Client: The target is a lipocalin/cytosolic fatty-acid binding domain-containing protein from the elephant family, and the site is a patch of strands beside its C-terminal tail.

Target sequence: KMKVLLVTLILGLVYADPLEEPLLDEYCSEISGTWYTIYEASANIEVLSENSPLSGYFRHIECHPDGETLLVIFYTKENGICQLYNKQGQRIDKNGYTTNYEGKVDFSFIQQAKDFLLIYVINKNEEGNVFKVVGALAREKDISEENYQAFLEFAVENGIPKENIVKVIDTDTCPE

Starting nanobody: EVQLVESGGGLVQAGGSLRLSCVASGITLGNDIMAWYRQPPGNERDWVATIHDDRTSYADSVKGRFTVSRDNAKNTLYLQMNSLEPEDTATYYCWDITTKIWGQGTLVTVSS

This is the structural model for those sequences.
Amino acid sequence: KMKVLLVTLILGLVYADPLEEPLLDEYCSEISGTWYTIYEASANIEVLSENSPLSGYFRHIECHPDGETLLVIFYTKENGICQLYNKQGQRIDKNGYTTNYEGKVDFSFIQQAKDFLLIYVINKNEEGNVFKVVGALAREKDISEENYQAFLEFAVENGIPKENIVKVIDTDTCPE
Amino acid sequence: EVQLVESGGGLVQAGGSLRLSCVASGITLGNDIMAWYRQPPGNERDWVATIHDDRTSYADSVKGRFTVSRDNAKNTLYLQMNSLEPEDTATYYCWDITTKIWGQGTLVTVSS
Repeated sequence: KMKVLLVTLILGLVYADPLEEPLLDEYCSEISGTWYTIYEASANIEVLSENSPLSGYFRHIECHPDGETLLVIFYTKENGICQLYNKQGQRIDKNGYTTNYEGKVDFSFIQQAKDFLLIYVINKNEEGNVFKVVGALAREKDISEENYQAFLEFAVENGIPKENIVKVIDTDTCPE
Repeated sequence: EVQLVESGGGLVQAGGSLRLSCVASGITLGNDIMAWYRQPPGNERDWVATIHDDRTSYADSVKGRFTVSRDNAKNTLYLQMNSLEPEDTATYYCWDITTKIWGQGTLVTVSS
């Protein structure tokens, strides 16, 4: 087993370029698939309302194999009616992507695990207003106490009062 | 083996209509997220429409002209294209986002 080593171990310690491959493949496999929005937090409580375009009910994230584009499928409620969105994000740094939605949205993966994502979303709308949202996503419709604490700590570290948290999954009435 | 096969493309004059079909085999479509994409000649593949359960979403360039629908009894995804414009000329692909399978594509040419 030798790993590292891309060629063969008969060539001694040969490692081709293990350096990029593990990051891209591991990243894509960990974030692709079904995701539900469990909690959101924001200093701007109006963006947390059930009918806010920034209160999204996630369904799917797909990382394309090169890691340069993400597909995000989610719902928002508009007058109580679920509206389906299919958005493509372009990579802007190691953990961040940008897309056009309600102006410009940059989002970053702050913490990722097999069954939990902690994301930080920054929206600059067409009027120039900036809104920031912290989201906790999971493969199931709930998260562990440990993951909730990670979400809470990140929100508080970014100046969001504890009372500015909404359990989004409780209002997720959109198609599963 | 899972396959998606598009059909219904062809040559049509501007203002005309076509209905594309995407028949799935080896998988039951059910309520899965599926989409239509198109690739204009010499350009990148563009998103056209998505359906999930009974909800749909459309690219701005096709809203009001195209309708995506699904017939589970026939295991088929449809794209009804009305008021076609030369800019709609492209190879159209269906895609099952859960299994990441693409169809072979069907060419639509809209002449002025």

How do they meet?

Consultant: All structures and outcomes here are computed, so experiments might disagree. Numbering runs sequentially along each chain, without an antibody scheme. The binder's CDR2 lies against target Y75, L84, N86 and P175, its CDR1 touches target I73, and its CDR3 reaches target H60, E62, L71 and I73. Each trial is compared with the baseline, the best design so far.

Client: Trial 1 makes the binder swaps R55P, S57A and K100N. What happens?

Consultant: They are predicted to weaken binding greatly. Binder R55 and S57 hydrogen-bond to the target backbone at C82 and L84, and K100 forms a salt bridge with target E62. The variant has no reliable placement, so its contacts are unknown and no single swap can be blamed.

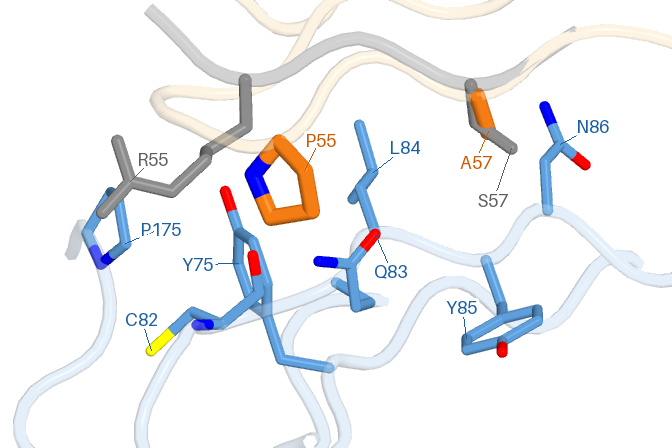
R55P and S57A overlaid on the earlier pose near target C82 and L84, with old side chains gray, new ones orange and target residues blue. These views use one predicted model apiece and draw its polar contacts as dashes; the text goes by what most predictions agree on, which may be fewer bonds.

Client: Trial 2 combines H52F, R55N and S57T.

Consultant: Again, binding is predicted to weaken sharply, and the pose is uncertain. Phenylalanine cannot make binder H52's side-chain hydrogen bonds, which may matter at target Y75, though the other swaps could contribute.

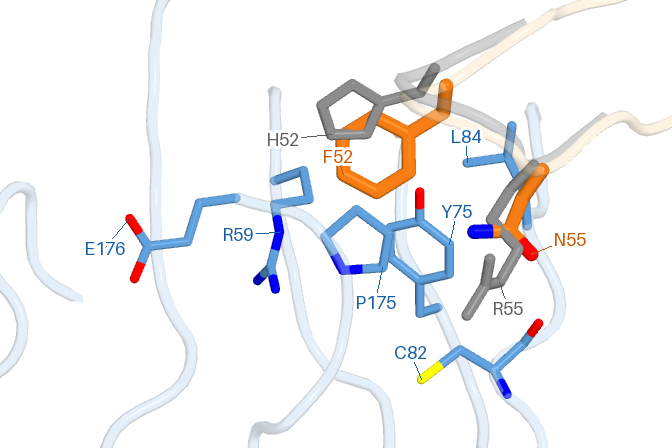
H52F and R55N overlaid on the earlier pose near target Y75, L84 and P175.

Client: And D54F in trial 3?

Consultant: It is predicted to weaken binding severely. Binder D54 has no consistent target contact and the variant has no dependable pose, so contacts don't explain this. Aspartate may support the CDR2 turn.

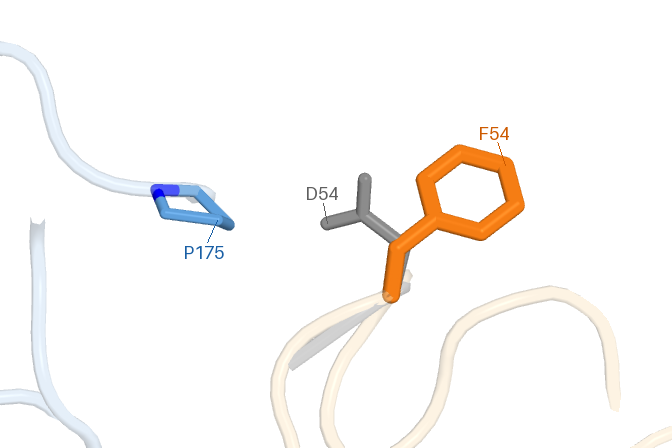
D54F overlaid on the earlier pose near target P175.

Client: What about trial 4, T50F?

Consultant: A large weakening of binding is predicted. Binder T50 rests against target L84 and hydrogen-bonds to N86. A phenyl ring cannot make that bond and may crowd the strand, though the variant's placement is unresolved.

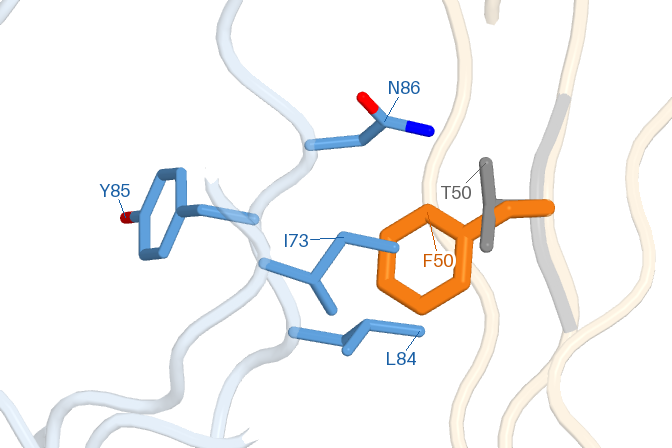
T50F overlaid on the earlier pose near target L84 and N86.

Client: Trial 5 is R55T.

Consultant: This is predicted to strengthen binding greatly, and it becomes the baseline. Threonine keeps contact with target Y75 and L84 while giving up P175 and the bond to C82. Perhaps a short side chain fits here without the cost of immobilizing a long, charged one.

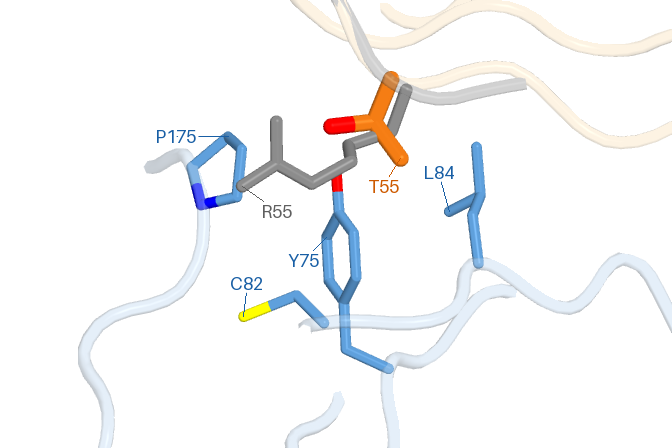
R55T beside target Y75, C82, L84 and P175.

Client: How about I33M, S57T and T98Y in trial 6?

Consultant: Together they are predicted to weaken binding substantially. In the baseline, I33 meets target I73, S57 bonds to L84, and T98 only grazes H60. Every replacement is longer or bulkier, so crowding is plausible, but there is no trustworthy pose to confirm it.

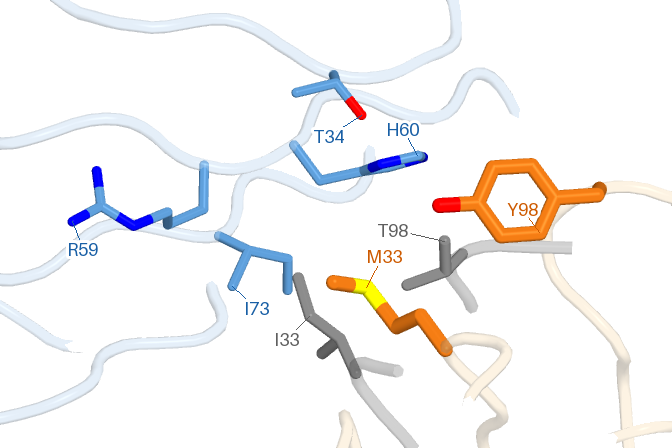
I33M and T98Y near target H60 and I73.

Client: Trial 7 brings H52A, W95Y and K100H.

Consultant: Binding is predicted to weaken steeply, with no settled pose. Binder H52 touches target R59, Y75, P175 and E176, W95 covers E62 and L71, and K100 pairs with E62. Smaller side chains and less positive charge could undermine both patches.

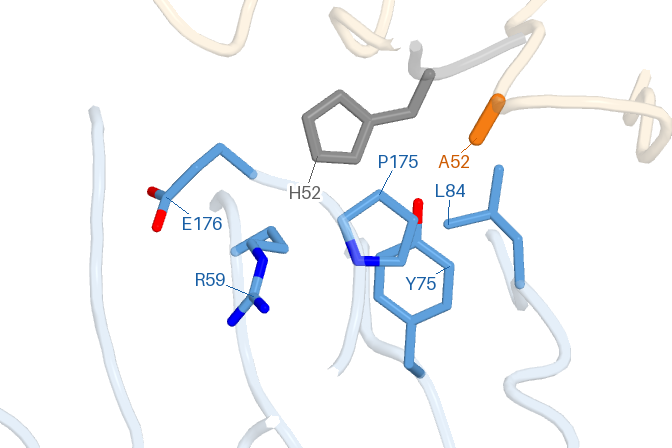
H52A amid target R59, Y75, P175 and E176.

Client: What do I33V, T50V and S57A do in trial 8?

Consultant: They are predicted to weaken binding heavily. They shorten the side chain against target I73 and remove the hydroxyls facing target N86 and L84. Any of these might matter, and the new contacts cannot be read reliably.

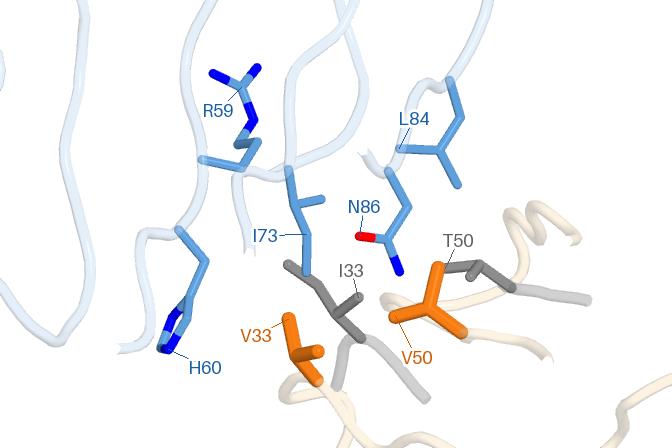
I33V and T50V near target I73, L84 and N86.

Client: Trial 9 is I97V.

Consultant: That swap is predicted to strengthen binding and is carried forward. In CDR3, valine still meets target H60 and I73 but leaves L71, while binder K100 loses its salt bridge to target E62. Those losses don't explain the gain, though the smaller residue may seat more comfortably.

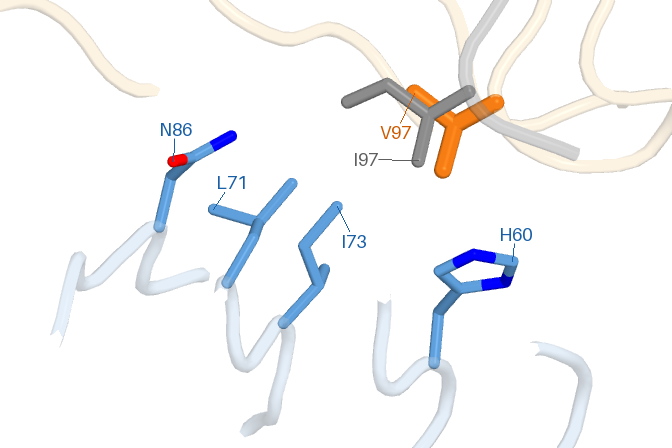
I97V beside target H60, L71 and I73.

Client: And trial 10, with D53R, T55N and K100N?

Consultant: Predicted binding is about unchanged, so the baseline stays. Binder R53 keeps the contact with target P175, and N55 those with Y75 and L84. Position 100 goes from touching target S32 to brushing E62. Binder H52 gains a hydrogen bond to the backbone of target E176 but leaves R59, and binder T50 leaves L84.

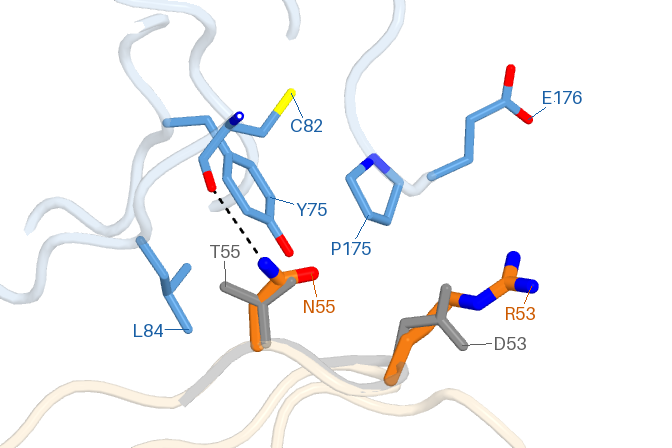
T55N and D53R near target Y75, L84 and P175.

Client: Trial 11 takes D53R alone.

Consultant: It is predicted to weaken binding. Both residues touch target P175, so contacts offer no reason. Comparison with trial 10 suggests that T55N and K100N together offset the arginine's cost.

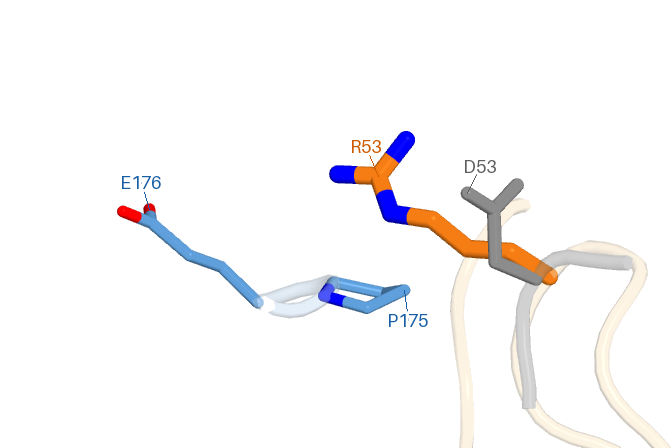
D53R beside target P175 and E176.

Client: Trial 12 has D53M, T55M and S57V.

Consultant: This set is predicted to weaken binding too. The hydrophobic replacements keep their target neighbors, but position 57 loses its hydrogen bond to L84. Binder T50 shifts its packing from target L84 to N86, and binder H52 leaves R59, perhaps because added bulk nudges CDR2.

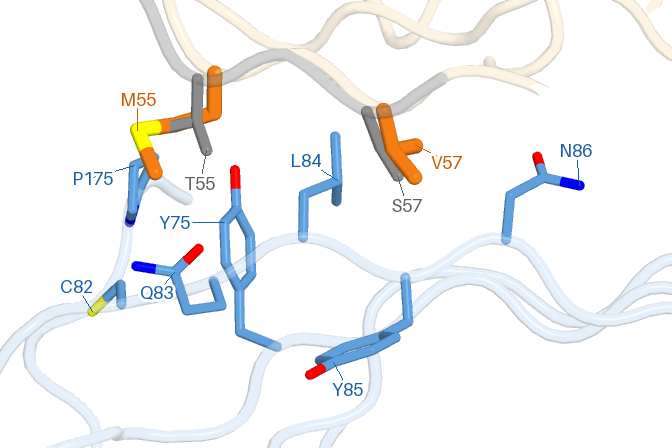
T55M and S57V near target Y75, L84 and N86.

Client: What of T55N, S57A and K100N in trial 13?

Consultant: Binding is predicted to strengthen, and all three join the baseline. Binder N55 sits against target Y75 and L84, A57 touches L84 without the old hydrogen bond, and N100 skims E62. Binder H52 gains contact with target L84 and a backbone hydrogen bond to Y75. CDR2 may settle more closely, but no swap earns the credit alone.

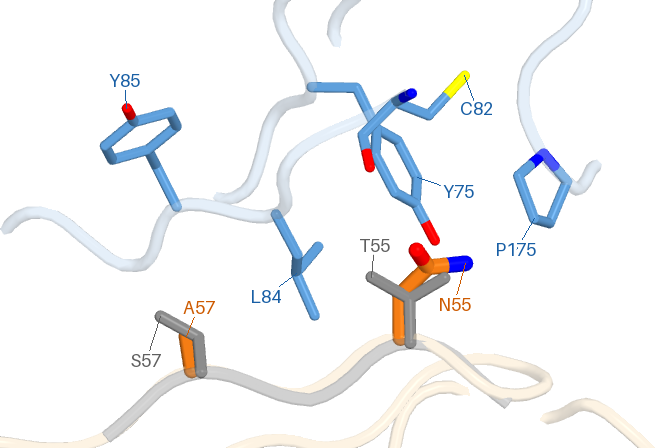
T55N and S57A beside target Y75 and L84.

Client: Trial 14 tries H52Y, N55W and A57M.

Consultant: These are predicted to weaken binding drastically. All enlarge side chains that meet target L84, so they may overfill that patch and disrupt binder H52's bonds to Y75. No credible pose emerges to check this.

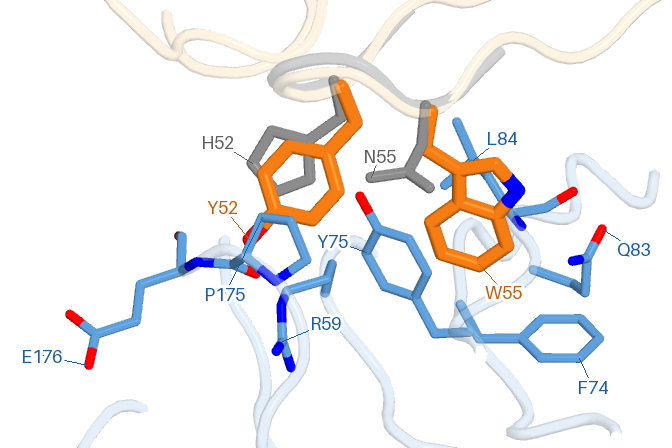
N55W and H52Y overlaid on the earlier pose near target Y75, L84 and P175.

Client: And D53Y in trial 15?

Consultant: It is predicted to leave binding much the same and is not kept. Tyrosine still touches target P175, while binder H52 loses its backbone bond to target Y75 and its contacts with L84 and E176. Ring packing against proline might compensate.

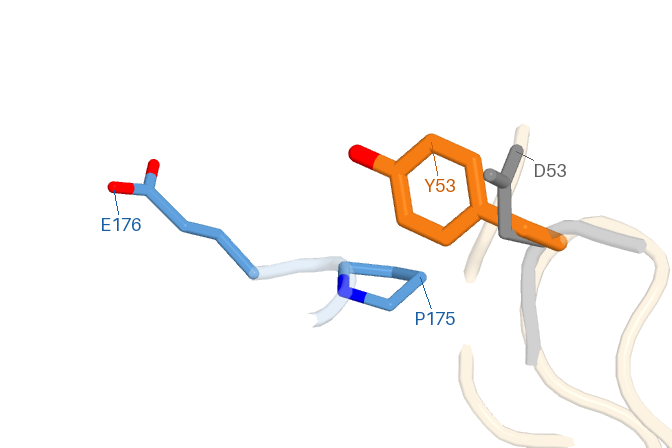
D53Y beside target P175 and E176.

Client: Trial 16 is I33V by itself.

Consultant: Binding is predicted to weaken greatly. Valine still touches target I73, so the contacts hide the cause. Isoleucine's extra carbon probably fills space that matters.

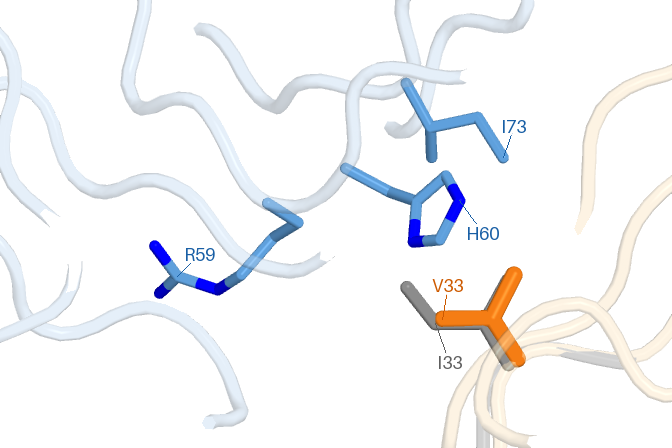
I33V near target R59, H60 and I73.

Client: Trial 17 combines T50A, I51V and N55P.

Consultant: The combination is predicted to weaken binding sharply, leaving the pose in doubt. Alanine lacks the hydroxyl that bonds to target N86, and proline may distort CDR2 beside target Y75. Binder I51 has only a glancing contact with L84, but the effects cannot be separated.

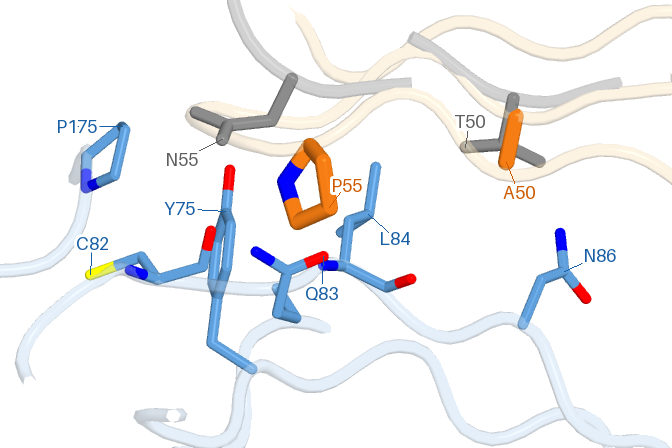
N55P and T50A overlaid on the earlier pose near target Y75, L84 and N86.

Client: Which design comes out best?

Consultant: The one from trial 13, carrying R55N, S57A, I97V and K100N. Together these are predicted to strengthen binding greatly over the start, with a confidently modelled interface.

Its sequence: EVQLVESGGGLVQAGGSLRLSCVASGITLGNDIMAWYRQPPGNERDWVATIHDDNTAYADSVKGRFTVSRDNAKNTLYLQMNSLEPEDTATYYCWDVTTNIWGQGTLVTVSS

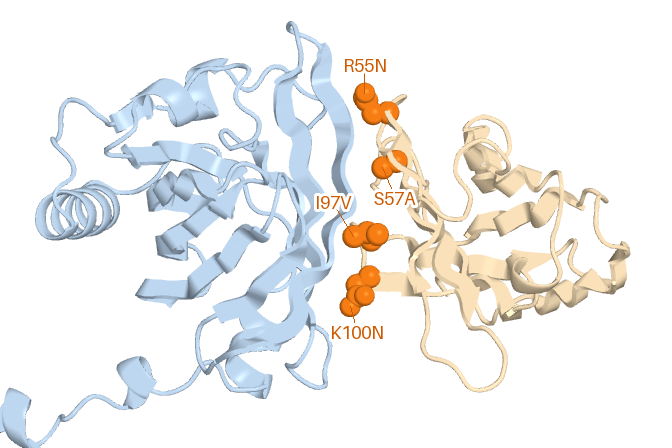
The final complex, with the target pale blue, the binder pale orange and side chains that differ from the start as orange spheres.

Client: So what does this target want from a binder?

Consultant: The predictions favor a compact CDR2. That means histidine at binder position 52 between target Y75 and the tail, threonine at 50 bonding to N86, threonine or asparagine at 55, and a small residue at 57 against L84. Over target I73, they favor isoleucine at 33 but valine at 97. Binder W47 and W95 stay against target N86 and L71, though neither is tested alone, and the salt bridge to target E62 appears dispensable.

They disfavor phenylalanine at binder positions 50 and 54, arginine at 53 and 55, and shortening I33. Proline at 55 and several bulky CDR2 swaps at once also look risky, though that evidence comes only from combinations.